The target is NAD(P)H:quinone oxidoreductase from Gammaproteobacteria.

Target sequence: MQGARARLRTVPPVDVVIEQPQPRIPAEGPPYASHEDLRECAGLVLGSPTRFGNMAAPLKHFLDGTSALWVSGALVGKPAAVFTSTQTMHGGQETTLLSMMLPLLHHGMVLVGLPYTEVALNQTTTGGSPYGASHVAGSSAHGRLSDDERTLAQLLGRRVAELAVKLAR

Starting minibinder: MAEILFIIPQSPDYVLIQEYDEDDNLIIDLRIPSPDAADSSDVGVLLFALLEAYGVDNAAPGARKRFRIIVTDDDGDEYYVEEYEDN

The two are predicted to dock like this:
């Protein structure tokens, strides 16, 4: 995408009992997200597995700690999108996407969805929604994306990038 | 350059996705939820699809990208490797 670059981050795990401090740097994978990452970004994309129709607790915990950014309006006007995955068709993909949008709206962000002018959205019998990208793992071996799921995810990524470039000018 | 921040939670089971440039330098090293875990979702494969919109456009002309999918368990054993090139 011309003029856009992705920065990938994760969040620390959440323990029921906090007996030792969590490491500041994970042993493997992406680094932990910081509030500076949020201040610097031109757009934000949140992904999470479905947990009872909501985002995973570690992501919610990270977002719960962003009140200073909310007060300063650091995210106001920036585009944002959400994506999720479920095991089953009725595993809560749309409720998770919608609930993930709520903290982004509270931060004053511009939510980016998927339009029905995209044929894949009209045709999909798997994941996909106007609210964001989704994957239904279901009976498909090893979580292979359907062509429609892949098309919609690629489109969502492109739409966020294009809007972020326009708004940064 | 507009920076788009992607945030996903960790998983106890994970897949490493590695991307190399034309000179075999590692430029992406991603840890994503394992597709084989009983209750895991495939958020990582969906993330990979979202990121494909960025990878081609961010490459210099003539650059090649090579993707490797490495499945590593808690003991460090690799069970599943997939590799492809994006030209």
């Amino acid at each position: 995408m011309q003029g856009a670059r992705a920065r990938l981050r994760t969040v620390p795990p959440v323990d029921v009992v906090i007996e030792q401090p969590q490491p500041r740097i994970p042993a493997e994978g992406p680094p932990y997200a910081s509030h500076e990452d949020l201040r610097e970004c031109a757009g934000l994309v949140l992904g999470s597995p479905t947990r009872f129709g909501n985002m995973a607790a570690p992501l919610k915990h990270f977002l719960d700690g962003t009140s200073a950014l909310w007060v300063s309006g650091a995210l106001v006007g920036k585009p944002a999108a959400v994506f999720t995955s479920t095991q089953t068709m009725h595993g809560g993909q749309e409720t998770t996407l919608l609930s993930m949008m709520l903290p982004l709206l509270h931060h004053g962000m511009v939510l980016v969805g998927l339009p029905y002018t995209e044929v894949a959205l009209n045709q999909t019998t798997t994941g996909g929604s106007p609210y964001g990208a989704s994957h239904v793992a279901g009976s498909s071996a090893h979580g292979r994306l359907s062509d429609d799921e892949r098309t919609l995810a690629q489109l969502l990524g492109r739409r966020v990038a294009e809007l972020a470039v326009k708004l940064a000018r | 350059m507009a920076e788009i921040l992607f945030i996903i939670p960790q998983s106890p089971d994970y897949v490493l996705i590695q991307e190399y440039d034309e000179d075999d330098n590692l430029i992406i090293d991603l840890r994503i939820p394992s597709p084989d875990a009983a209750d895991s979702s495939d958020v990582g494969v969906l993330l990979f699809a979202l990121l494909e919109a960025y990878g081609v456009d961010n490459a210099a002309p003539g650059a090649r990208k090579r993707f490797r999918i490495i499945v590593t368990d808690d003991d460090g054993d690799e069970y599943y490797v997939e590799e492809y090139e994006d030209n």

All structures and outcomes here are computed predictions, and none has been measured.

Trial 1 changes the binder's Ile8 to Ala and Asp29 to Glu. Ile8, on the first strand, hydrogen-bonds to the target's Arg9 and Thr10 and rests against Gly47 and Phe83, while Asp29 has no stable contact. The variant ranks lower, with no reliable placement on the target. Losing isoleucine's hydrophobic bulk is the likelier cause.

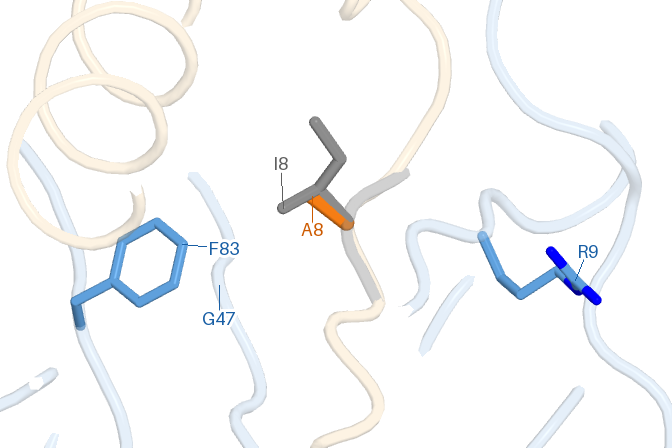
Ile8 to Ala near Arg9, Gly47 and Phe83, with the old side chain gray, the new one orange and target residues blue. Dashes in these pictures mark polar contacts in a single prediction; the description keeps to bonds found in a majority of the models.

Trial 2 changes Leu5 to Ala. This strand residue lies against the target's Arg7, Arg9, Asp37, Leu38, Cys41 and Leu44. Predicted binding is essentially unchanged. Alanine gives up that packing but keeps the backbone hydrogen bonds to Gly43 and Val45, which may matter more.

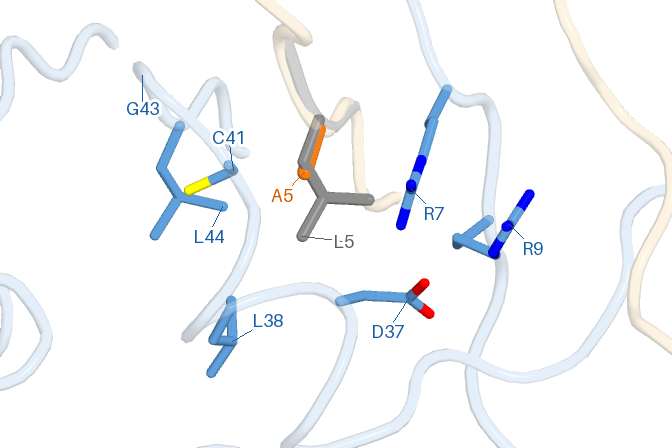
Leu5 to Ala among the target's Arg7, Leu38, Cys41 and Leu44.

Trial 3 combines Glu3 to Asp, Asp36 to Tyr and Asp42 to Arg. Glu3 forms a salt bridge with the target's Arg7, Asp36 has no steady partner, and Asp42 hydrogen-bonds to Ser85 and His135. The ranking stays level. Asp3 pairs with both Arg5 and Arg7, Tyr36 stays free, and Arg42 trades hydrogen bonds for contact with Ala137, so gains and losses may cancel.

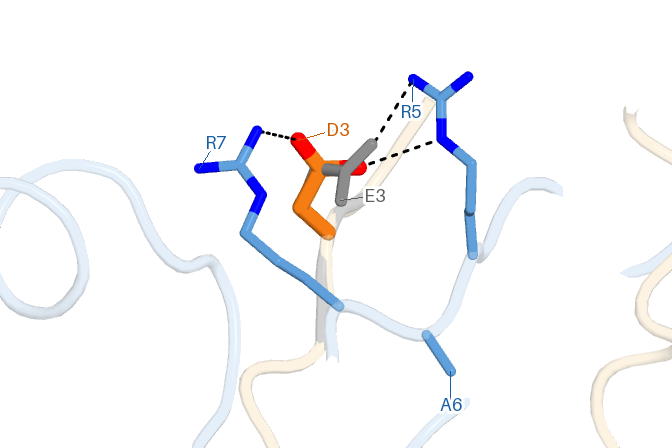
Glu3 to Asp beside the target's Arg5 and Arg7.

Trial 4 tests Ser41 to Phe and Leu46 to Glu in the binder's second helix. Ser41 touches the target's Pro49 and Ser85, and Leu46 nestles among Phe83, Ala133, Ser134, His135 and Leu145. The pair is inferior by the score, and its placement is uncertain. A charge in that largely nonpolar patch could be costly, as could crowding from phenylalanine.

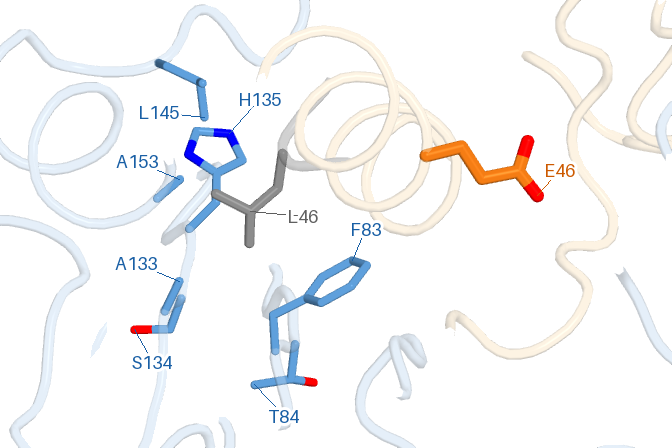
Leu46 to Glu, overlaid on the earlier pose, near the target's Phe83, His135 and Leu145.

Trial 5 changes Leu46 to Met alone, in that same patch. It scores about the same as the working design. Methionine reaches the same target residues, suggesting that another flexible hydrophobic side chain will serve.

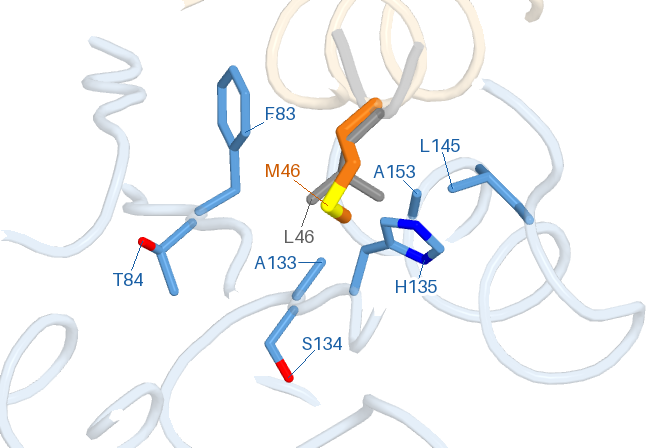
Leu46 to Met near the target's Phe83, Ala133 and Leu145.

Trial 6 pairs Ile4 to Val with Asp29 to Glu. Ile4 makes backbone hydrogen bonds to the target's Arg5 and Arg7 and touches Gly43, Val160 and Ala161, while Asp29 has no regular partner. Predicted binding holds steady. Valine loses Ala161 but retains the bonds, and Glu29 stays unengaged. Its apparent harmlessness points to Ile8 to Ala as the trouble in trial 1.

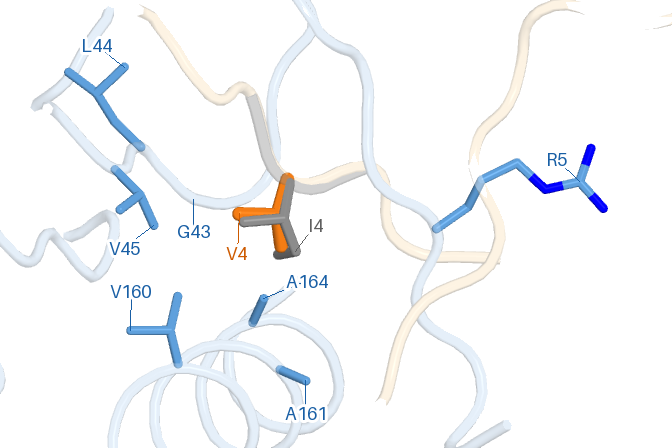
Ile4 to Val near the target's Gly43, Val160 and Ala161.

Trial 7 makes the replacements Phe6 to Met and Tyr54 to Asn. The binder's Phe6 contacts the target's Ala6, Leu8 and Val45, and Tyr54 covers Ala4 through Ala6, Gly157 and Ala161. The result scores below the working design, with no dependable pose. Removing both rings probably costs too much hydrophobic packing, though their shares cannot be separated.

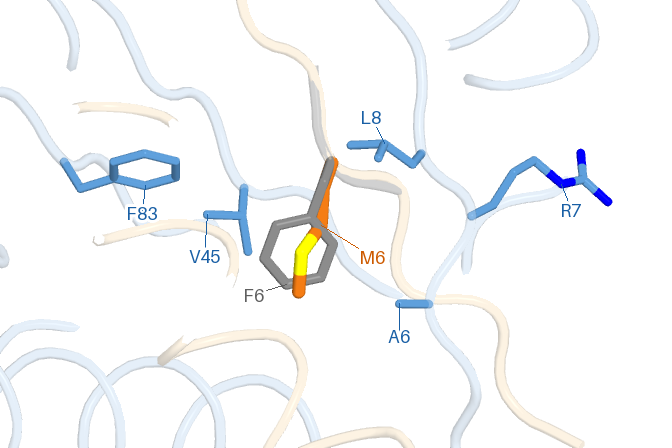
Phe6 to Met by the target's Ala6, Leu8 and Val45.

Trial 8 tries Ile4 to Asn and Ala38 to Thr. Ile4 reaches the target's Val160 and Ala161, while Ala38 only grazes Gln87. The score hardly moves. Asparagine leaves the hydrophobic pair but keeps the strand pairing and hydrogen-bonds to Gly43's backbone, and Thr38 remains peripheral. As with valine, the backbone seems to matter most at position 4.

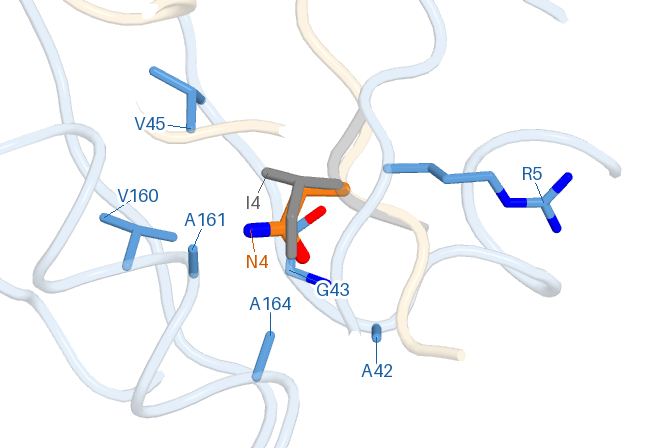
Ile4 to Asn near the target's Arg5, Gly43 and Val160.

Trial 9 changes Gln10 to Pro and Leu50 to Ala. Gln10, in a loop, hydrogen-bonds through its backbone to the target's Thr10, and helical Leu50 meets Phe83, Ala153 and Leu156. Predicted binding is reduced, and the pose is unresolved. Proline restricts the backbone and cannot donate a hydrogen bond, while alanine covers less nonpolar surface. Either could be responsible.

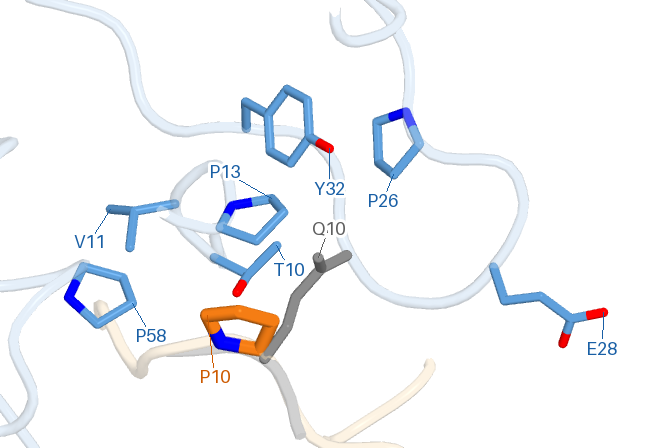
Gln10 to Pro near the target's Thr10, Val11 and Glu28.

Trial 10 brings together Phe6 to His, Ile7 to Val and Pro9 to Ala. Phe6 lies on the target's Leu8 and Val45, Ile7 on Ala33, Leu44, Leu46 and Phe62, and Pro9 on Ser48, Pro49 and Ala56. This combination ranks lower and yields no trustworthy pose. Smaller or more polar side chains plausibly fill the strand's hydrophobic surroundings less well.

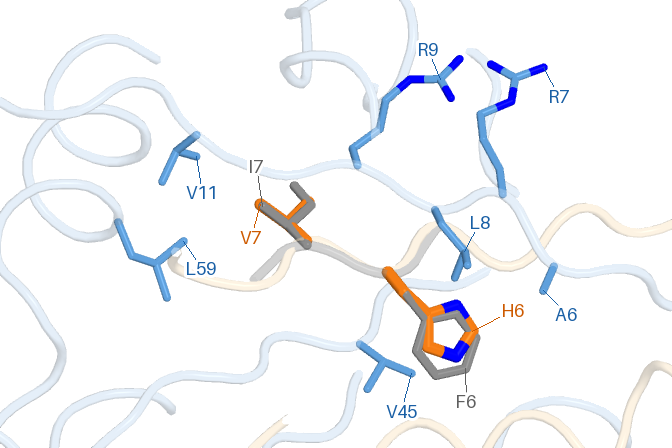
Phe6 to His and Ile7 to Val near the target's Leu8, Val45 and Leu59.

Trial 11 tests Phe6 to Arg, Ala53 to Glu and Asp57 to Asn. Phe6 occupies its nonpolar site, Ala53 touches the target's Met1 and Arg158, and Asp57 brushes Met1 and Gln2. The variant scores far below the working design and has no reliable placement. Burying arginine against the target's Leu8 and Val45 is a likely problem, although the other replacements may contribute.

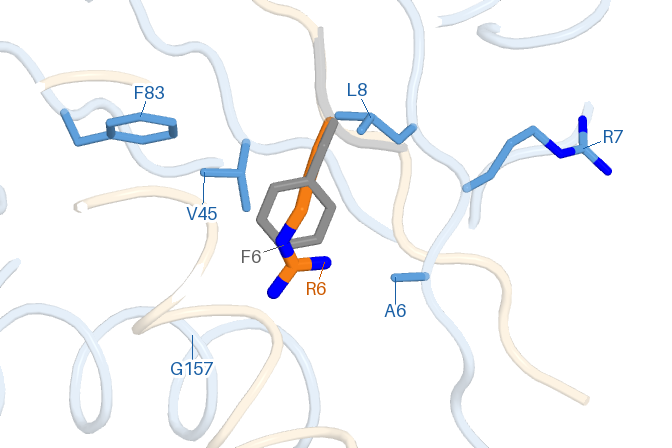
Phe6 to Arg among the target's Leu8, Val45 and Phe83.

Trial 12 changes Gln18 to Leu on the binder's second strand, where glutamine makes no lasting target contact. Predicted binding is improved, and this becomes the working design. Leucine reaches the target's Ala6 and Leu8, probably extending the hydrophobic cluster around the binder's Phe6.

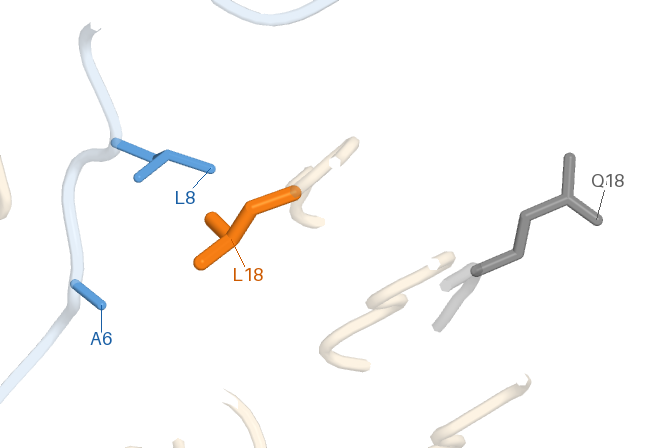
Gln18 to Leu, with the old binder overlaid on the new pose, beside the target's Ala6 and Leu8.

Trial 13 changes Leu5 to Met, at the site lined by the target's Leu38, Cys41 and Leu44. It ranks about level, so Leu5 stays. Methionine loses Leu38 but preserves the other contacts and backbone bonds. Like alanine earlier, it suggests a forgiving position.

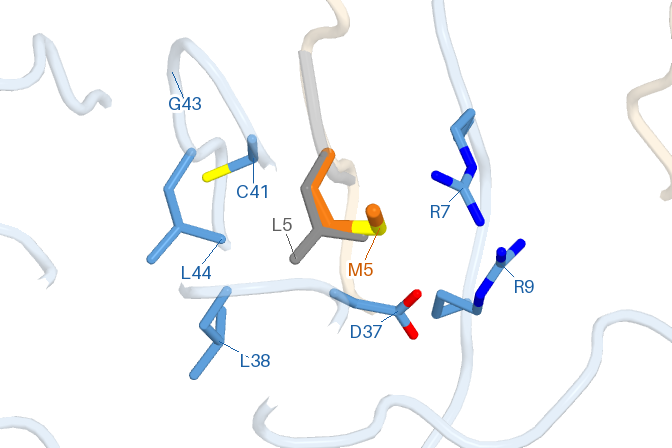
Leu5 to Met near the target's Leu38, Cys41 and Leu44.

Trial 14 combines Leu51 to Ile, Tyr54 to Phe and Ala60 to Pro. Leu51 skims the target's Ala6, Tyr54 packs nearby and hydrogen-bonds to Gly157's backbone, and Ala60 has no steady contact. The variant is superior by the score, and all three replacements carry forward. Ile51 settles against Ala6 and Leu8, Phe54 keeps a ring on Gly157 and Ala161 without the hydrogen bond, and Pro60 stays clear. Better nonpolar packing may explain the gain, but no replacement can be credited alone.

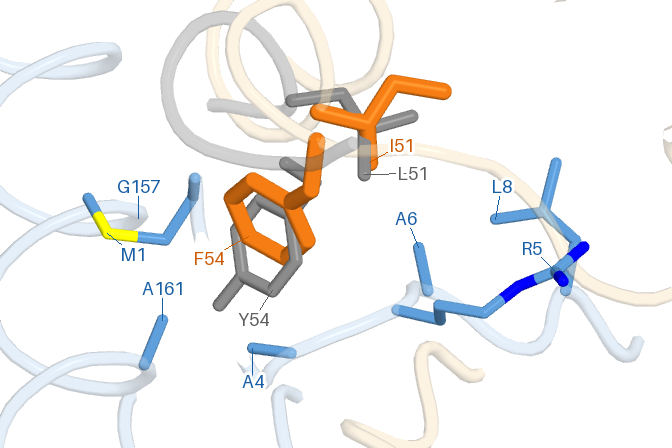
Leu51 to Ile and Tyr54 to Phe near the target's Ala6, Leu8, Gly157 and Ala161.

Trial 15 tries Ser40 to Tyr and Leu50 to Phe. Ser40 lightly contacts the target's Pro49 and Ser85, while Leu50 sits against Phe83, Ala153 and Leu156. The pair ranks lower and is set aside. The pose shifts, with Tyr40 meeting His142 and Gly143 and Phe50 losing steady contact. Together with trial 9, this hints that leucine's size suits this arrangement, though neither trial isolates it.

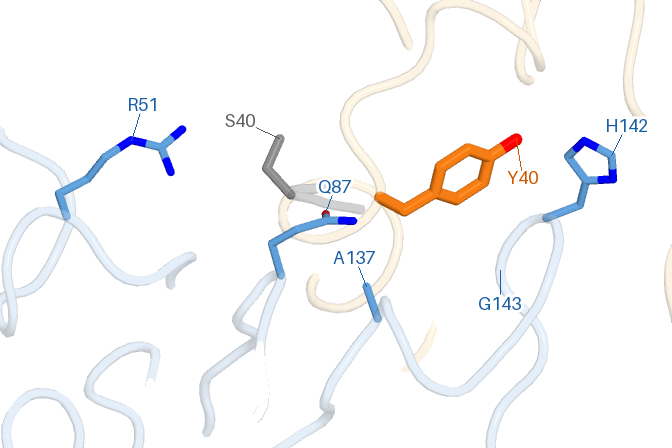
Ser40 to Tyr near the target's His142 and Gly143.

Trial 16 changes Pro9 to Gly and Asp57 to His. In the working design, Pro9 touches the target's Ser48, and Asp57 has a backbone bond to Ala6 and a salt bridge to Arg7. The variant scores above the working design and replaces it. The pose shifts, Gly9 forms a backbone hydrogen bond with Gly47, and His57 only brushes Ala4. Glycine may help by extending the strand pairing, but histidine's part is unresolved.

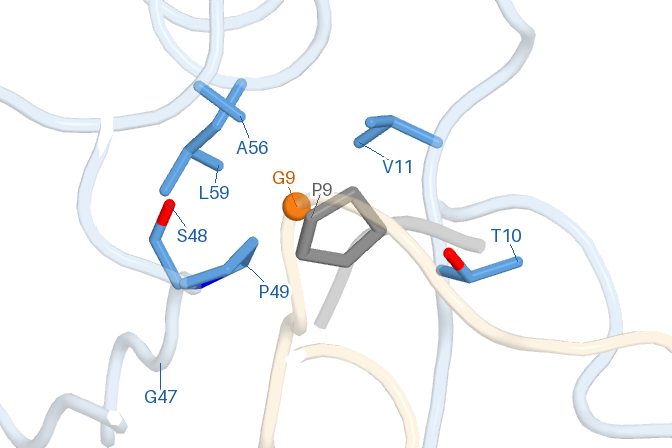
Pro9 to Gly near the target's Gly47, Ser48 and Pro49.

This design is the best overall and ranks far above the start, with a confidently predicted interface. It carries Pro9 to Gly, Gln18 to Leu, Leu51 to Ile, Tyr54 to Phe, Asp57 to His and Ala60 to Pro.

Final sequence: MAEILFIIGQSPDYVLILEYDEDDNLIIDLRIPSPDAADSSDVGVLLFALIEAFGVHNAPPGARKRFRIIVTDDDGDEYYVEEYEDN

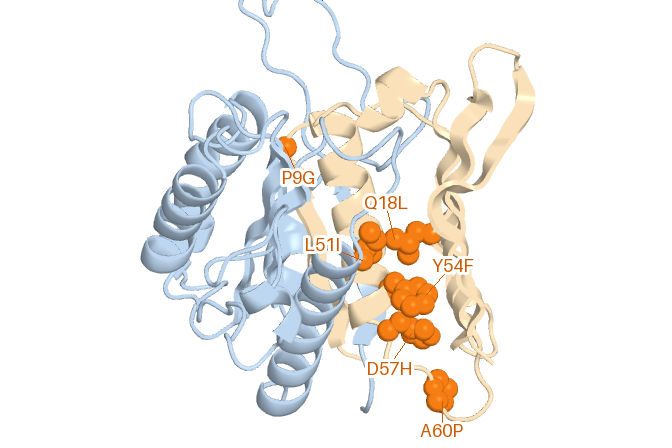
The final complex, with the target pale blue, the binder pale orange and the changed side chains as orange spheres.

The predictions favor a binder whose residues 2 through 9 pair by backbone hydrogen bonds with the target's Gly3 to Arg9 on one side and Ala42 to Gly47 on the other. They favor large hydrophobic side chains at binder positions 6, 7 and 8, and leucine at 18 against the target's Leu8. Positions 4 and 5 are tolerant, and an acid at 3 complements the target's Arg7.

The second helix does best offering nonpolar side chains to the target's Phe83, Leu145 and Ala153. Leu46 and Leu50 do this at first, but in the final pose the job passes to Val45, Phe48, Ala49 and Ile51, with Val56 covering Gly157 and Ala161. On the evidence of combined replacements, the predictions argue against shrinking Phe6 or Ile8, putting charges into the nonpolar patches, or adding bulky rings at binder positions 40, 41 and 50.